A methionine on a helix of the target, a Mycobacteriaceae protein of the polyketide cyclase / dehydrase and lipid transport family, offers its long, flexible side chain at the middle of the binding site. Small and aliphatic residues surround it, a neighbouring loop adds a phenylalanine and a proline, and a tyrosine and a lysine lie toward one end.

The target sequence, which may be one domain of the protein, is: MRTTFEFDFVTTASPEQVIELMTDFSPNRPHRWPASSAKAFEVYRVGDTDADIREGQNFPKLWATWHYDWSAPNSVTLTIAESDHLEPGGFMSLTATPREGGSAVHAVWQQTSKSTRGLAAVIMMRLIGSRSLSAYYKKVYDGL

The starting binder, a minibinder of 63 residues, is: MRRRQRLRRFRRRFRMHERRAQRRLREIKRENGGKPDPAAVAANDFEFLYNVFLDAIIMLRSA

A model of the two together, with the target as the first chain:
């Protein structure tokens, strides 16, 4: 099953801060992103505007290898390279636009399930993903 | 596994997920001086619904 949705949020973080926090692959990353699993975080490579990492979340406990790309201004895209539960090529993107007091952020989320656990996750994201992700990202970014 | 047994397992697990979610919600309400954190409430709802849907899919695919 494939699901695509978009969402927006407003934050006090600048466009530069939006990208910098998303692309911080230091050991502190799991502490900055409460949904991330410290046990499932491994950096394979970090380039100037791209990276390859293994990353999972505390819930649901799904792990993937991701390719991050932030070569475009004020934008980052993370694409699944390998997962037991989601098809490769699924992605999420964030684009930050300057505004008075911070940023307006536009996001796109698209994934395709390839397992029973993946299907449950994709169904949930179809139902409440926009609301859940916008609240999560706004809280993280506004707490900078 | 027979259909009745799978449905009984699903109902048991549903009650388990519900009790966990209710307990967590009470904790969230206490943590902020009575003002529940919206992100924590949303995460708890997500966890409950995901677990229920996963169990339902497993039950249906095991049929």
């Amino acid at each position: 099953m494939r699901t695509t949705f978009e969402f927006d949020f407003v934050t006090t973080a600048s466009p530069e801060q939006v990208i910098e926090l998303m692309t911080d692959f230091s050991p502190n990353r799991p502490h900055r992103w409460p949904a991330s699993s410290a046990k499932a975080f491994e950096v394979y490579r970090v380039g100037d505007t791209d990276a390859d990492i293994r990353e999972g979340q505390n819930f649901p406990k799904l792990w993937a290898t991701w390719h991050y790309d932030w070569s475009a201004p004020n934008s980052v895209t993370l694409t699944i390279a390998e997962s037991d539960h989601l098809e490769p090529g699924g992605f999420m993107s964030l684009t930050a636009t300057p505004r008075e007091g911070g940023s307006a952020v536009h996001a796109v989320w698209q994934q395709t399930s390839k397992s029973t656990r993946g299907l449950a996750a994709v169904i949930m994201m179809r139902l409440i993903g926009s609301r859940s992700l916008s609240a999560y990202y706004k809280k993280v970014y506004d707490g900078l | 596994m027979r259909r009745r047994q799978r449905l009984r397992r699903f109902r048991r697990r549903f009650r388990m997920h519900e009790r966990r979610a209710q307990r967590r919600l009470r904790e969230i309400k206490r943590e902020n001086g009575g003002k529940p954190d919206p992100a924590a409430v949303a995460a708890n709802d997500f966890e409950f619904l995901y677990n229920v849907f996963l169990d339902a899919i497993i039950m249906l695919r095991s049929a």

The binder meets the site mainly through its second helix. Each mutant is made from the incumbent, the best design so far, and is compared with it. All structures here are computed models, so every effect on binding is a prediction rather than a measurement.

I57P alters an isoleucine late in the binder's second helix that rests against target T116, L119 and A120. The mutant is predicted to bind worse and is set aside. It cannot be placed reliably on the target, probably because proline both removes a branched hydrophobic side chain and breaks the helix's backbone hydrogen bonding.

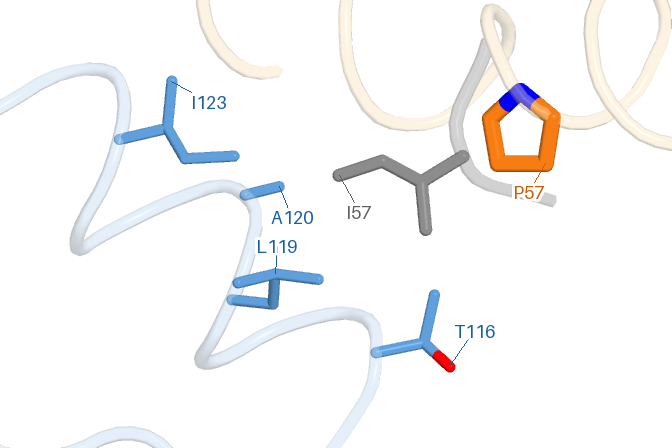
I57P beside target T116, L119, A120 and I123, with the old side chain gray, the new one orange and target residues blue. Throughout, dashed lines are the polar contacts of just the one model drawn; the text follows the consensus of the predictions, so the two can differ.

One turn earlier, L54Q replaces a leucine that lies against target T116, R117 and A120. Weaker binding is predicted, and no dependable bound arrangement emerges. Glutamine is similar in size, but its polar amide is presumably a poorer partner for the nonpolar parts of these residues.

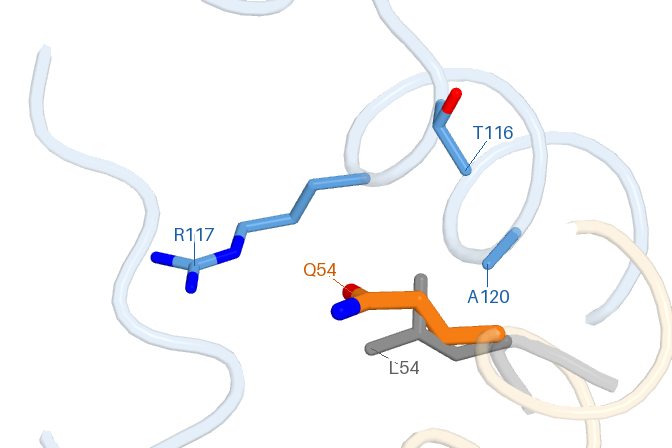
L54Q with target T116, R117 and A120.

L49Y puts an aromatic ring in place of a leucine that touches the target's central methionine, M124. Predicted binding is about the same, so the incumbent stands. The tyrosine also touches M124, which suggests that this position has room for a larger side chain but gains little from one.

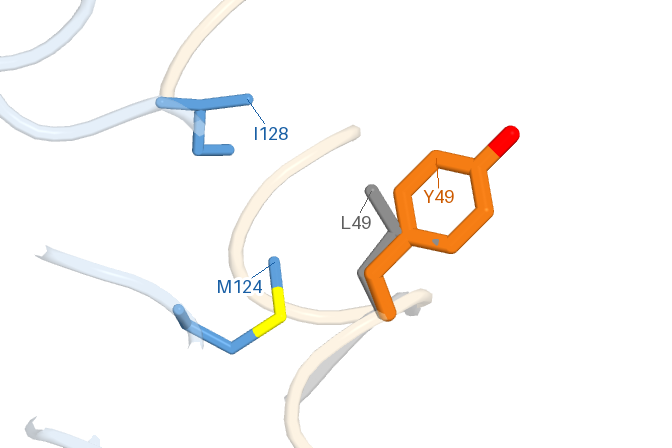
L49Y with target M124 and I128.

The double mutant F53G+L54K changes a phenylalanine that contacts target M124 and L127, together with the leucine over target T116, R117 and A120. It is predicted to bind more weakly, and its position on the target becomes uncertain. Glycine strips away a ring and tends to loosen helices, while lysine brings charge to a packing position. Either mutation, or both, could be responsible.

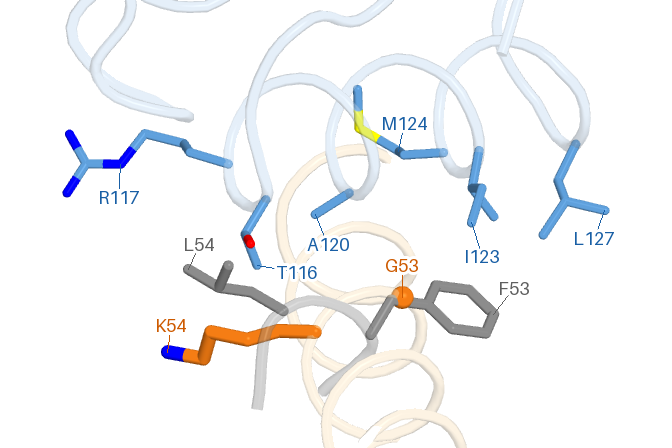
F53G+L54K with target T116, R117, A120, I123, M124 and L127.

L49V returns to the binder leucine beside target M124. This mutant is predicted to bind worse, with no trustworthy model of the complex. Since leucine and tyrosine both serve here, valine may be too short to reach the methionine, and its branching next to the backbone is also less suited to a helix.

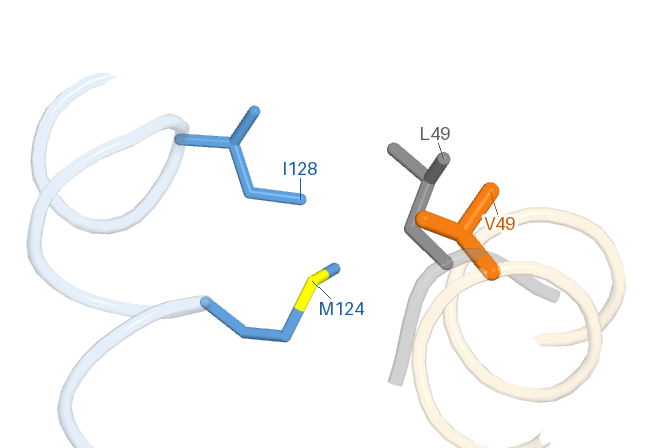
L49V with target M124 and I128.

In Y50F+L54R, the original tyrosine contacts target F59, P60, A120, A121 and M124 and donates a hydrogen bond to the backbone of R117. The leucine covers target T116, R117 and A120. The pair is predicted to bind about as well as the incumbent and is not kept. The binder sits differently, however, and neither new residue holds a consistent contact. The result therefore says little about whether arginine could fill the leucine's place in the original arrangement.

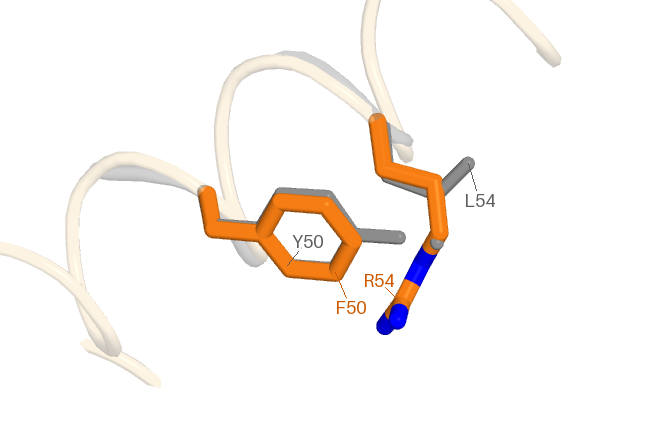
Y50F+L54R, with the old binder laid onto the new pose and no target residue near enough to draw.

N51H exchanges a binder asparagine that touches F59 in the target's loop. The prediction is essentially unchanged. Histidine keeps the contact, and its ring apparently offers the phenylalanine no more than the amide does.

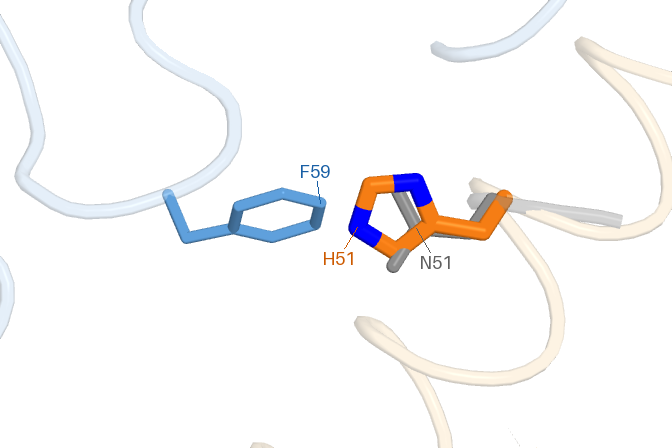
N51H with target F59.

Near the start of the second helix, A39V enlarges an alanine that lies against target K139. The mutant is predicted to bind neither better nor worse. Valine reaches target Y136 as well as K139, while binder I57 loses touch with target T116, so a small gain and a small loss may cancel.

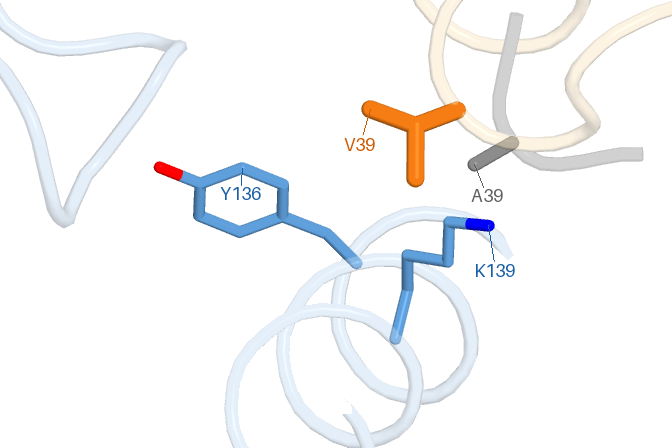
A39V with target Y136 and K139.

E47R reverses the charge of a glutamate that leans on target F59. Predicted binding stays level. Arginine leans on the same ring, which implies that the contact depends on the methylene groups common to both side chains more than on charge.

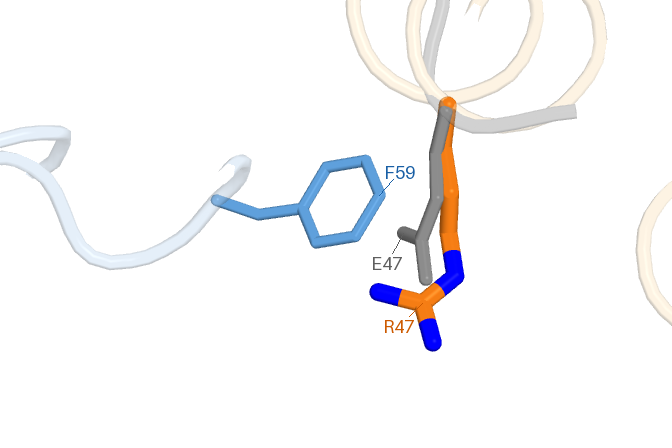
E47R with target F59.

Close to the binder's C terminus, R61G removes an arginine that forms a hydrogen bond with target T116. The mutant is predicted to bind more weakly and has no well-defined placement. Loss of that bond is a plausible cause, as is fraying of the helix end around glycine.

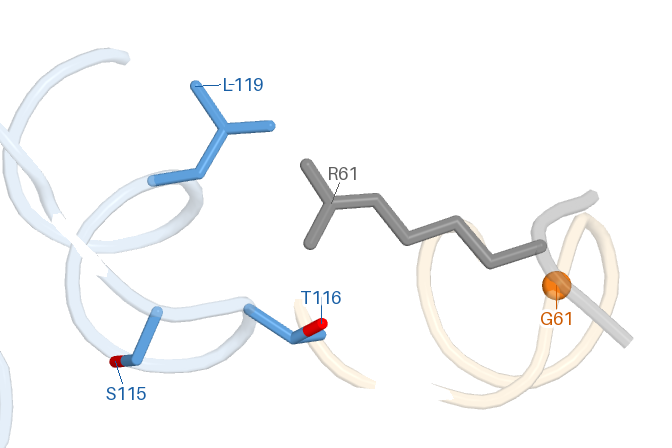
R61G laid onto the earlier design's pose, with target S115, T116 and L119.

R61K substitutes lysine for the same arginine, the hydrogen-bond partner of target T116. No appreciable change in binding is predicted. Lysine preserves the bond, so a long, helix-compatible donor seems sufficient, with no special need for the guanidinium group.

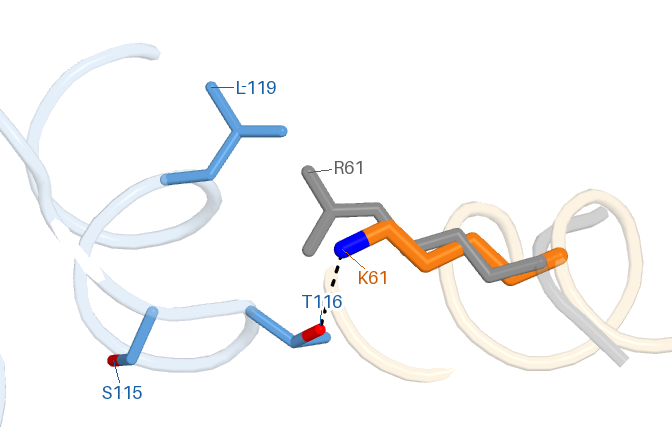
R61K with target S115, T116 and L119.

I57V+R61P changes both the isoleucine against target T116, L119 and A120 and the arginine bonded to T116. This combination is predicted to bind worse, leaving the starting design as the incumbent. No reliable complex is obtained. Proline cannot supply the hydrogen bond and probably distorts the helix, though the shorter valine may also contribute.

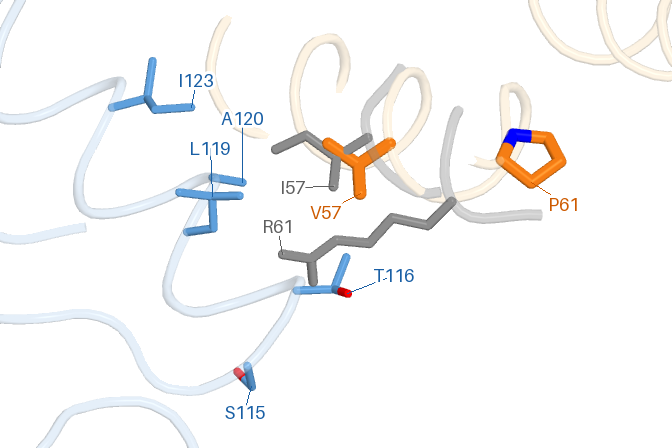
I57V+R61P laid onto the earlier design's pose, with target S115, T116, L119, A120 and I123.

F46M replaces a phenylalanine in the second helix that presses against target P60, M124, M125 and I128. The mutant is predicted to bind far more tightly and becomes the incumbent. The methionine contacts a different patch, target S132 and Y136. Binder P38 now meets target K139, and binder A39 reaches target P34 and V140. Meanwhile, the salt bridge from binder D37 to target K139 is lost, as is the contact of binder I57 with target T116. Such widespread changes suggest that a flexible, unbranched side chain lets the helix settle in a way that the rigid ring hinders.

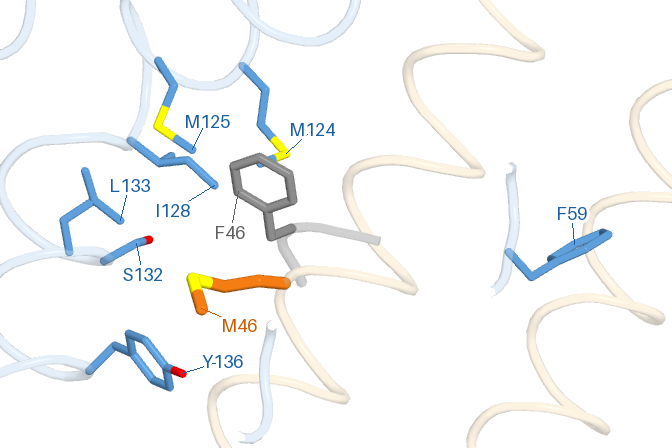
F46M with target F59, M124, M125, I128, S132, L133 and Y136.

On this background, A40Y+F53L alters an alanine touching target P34 and the phenylalanine on target M124 and L127. Better binding is predicted, and both mutations are carried forward. The leucine fits against target A120, I123 and M124, whereas the tyrosine has no persistent partner in this model. Binder D37, A42 and M46 gain contacts with target K139, S132 and M124, respectively. Binder A39 and A43 leave target P34, and A39 also leaves target V140. The smaller leucine may let the helices nest more closely, but neither mutation is tested alone, so the credit belongs to the pair.

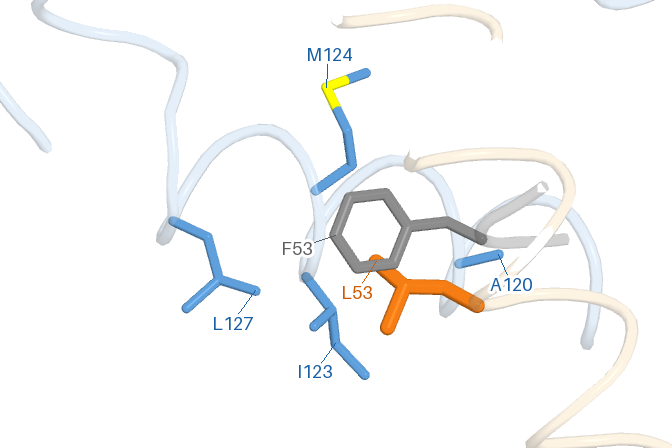
F53L with target A120, I123, M124 and L127.

D45F places a phenylalanine where a binder aspartate only grazes target I128. The mutant is predicted to bind far worse and is discarded. The ring finds no stable contact, and binder D37, A42 and L49 lose their packing against target K139, S132 and L127, respectively. The added bulk or the missing charge may shift the helix, although the slight original contact does not explain so large an effect.

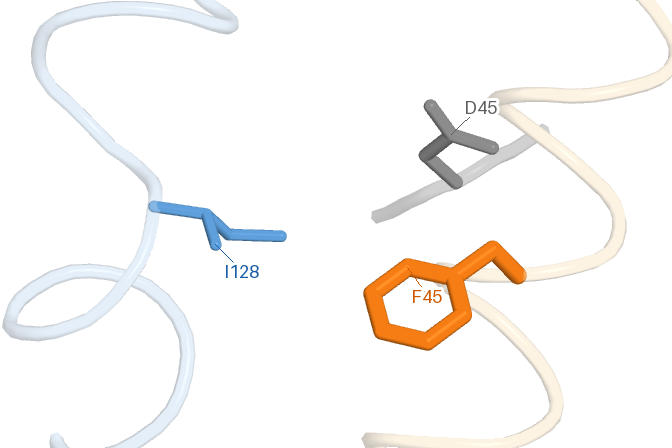
D45F with target I128.

A43L lengthens a second-helix alanine that has no consistent target contact in the incumbent. This mutant is predicted to bind more tightly and takes over as the incumbent. Leucine reaches target Y136, with no other contacts changing. It likely spans a gap that alanine leaves open, adding hydrophobic surface against the ring while remaining well suited to a helix.

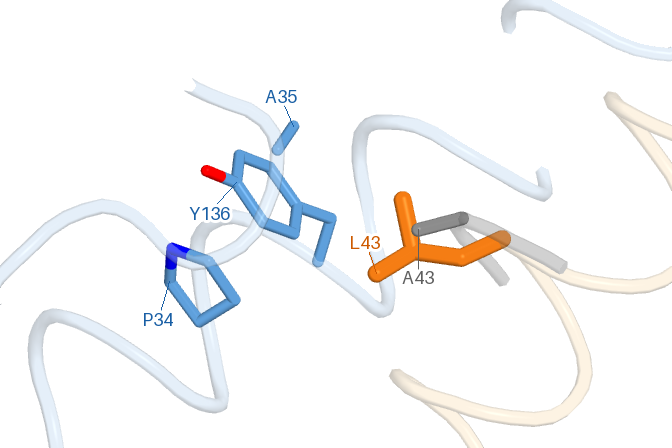
A43L with target P34, A35 and Y136.

Y50F, now on its own, removes the hydroxyl from a tyrosine lying among target P60, A120, A121 and M124. The mutant is predicted to bind about equally well, and tyrosine is retained. Phenylalanine keeps these contacts and adds target R117, which points to the ring as the useful part. Elsewhere, target K139 gains a contact with binder P38 and loses its salt bridge to binder D37, a pairing that is present again in the incumbent.

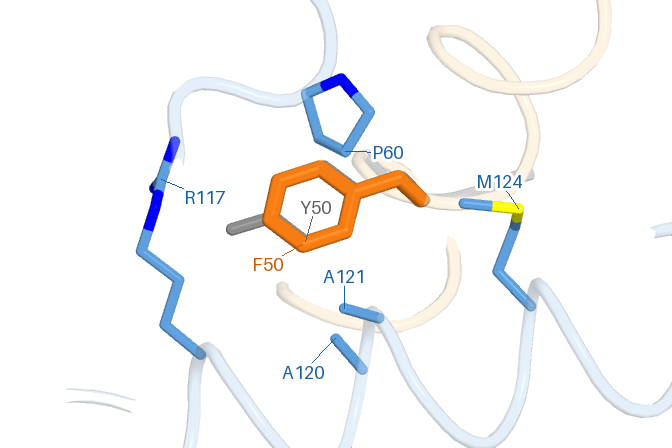
Y50F with target P60, R117, A120, A121 and M124.

D37Q+A39M changes the binder loop aspartate that touches target K139 and forms that salt bridge, along with the helical alanine resting on the same lysine. Far weaker binding is predicted, and the incumbent stays. Glutamine makes a hydrogen bond to K139, and methionine spreads over target P34, Y136 and K139. Losing the charge pair may matter, but the bridge also disappears with F46M and Y50F at no predicted net cost. Crowding by methionine is another possibility, although valine is tolerated there on the starting background. The contacts do not settle the cause.

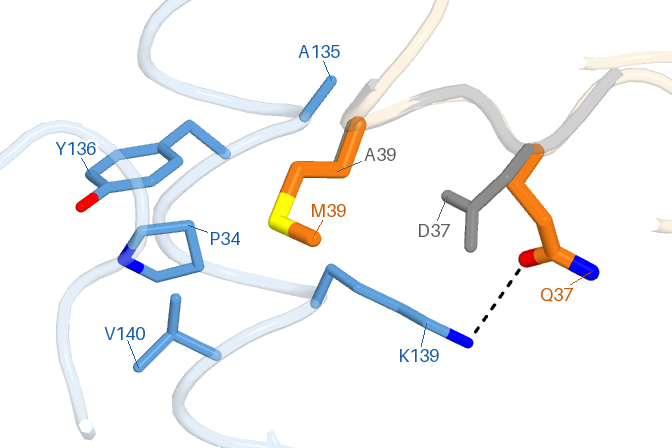
D37Q+A39M with target P34, A135, Y136, K139 and V140.

The best design overall is A40Y+A43L+F46M+F53L, which is predicted to bind far better than the start. Its interface is modelled with confidence, and in this model binder Y40 does touch target P34.

Its sequence is: MRRRQRLRRFRRRFRMHERRAQRRLREIKRENGGKPDPAYVALNDMEFLYNVLLDAIIMLRSA

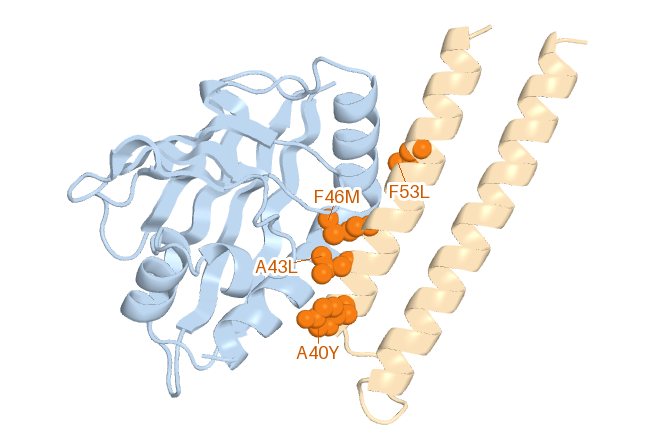
The whole final complex, with the target pale blue, the binder pale orange and the side chains that differ from the start as orange spheres.

For this target, the predictions favor an unbroken helix with a hydrophobic face centred on target M124. The clearest preference is for flexible methionine over phenylalanine at binder position 46, against target M124, I128 and S132. Leucine at 43 extends this face to target Y136, and leucine at 53 is favored in combination with tyrosine at 40. Binder position 49 appears to need the reach of leucine or tyrosine, position 50 accepts either tyrosine or phenylalanine, and the aliphatic L54 and I57 cover the surface around target T116 and A120.

Polar contacts flank this core. One end favors arginine or lysine at binder position 61 as a donor to target T116, and the other favors keeping binder D37, with a small residue at 39, beside target K139. Binder positions 47 and 51 tolerate the polar alternatives tried. The predictions argue against proline or glycine in the contact helix, valine at 49, glutamine at 54, the pairs F53G+L54K and D37Q+A39M, and phenylalanine at the peripheral position 45, where added hydrophobic bulk finds no partner on the target.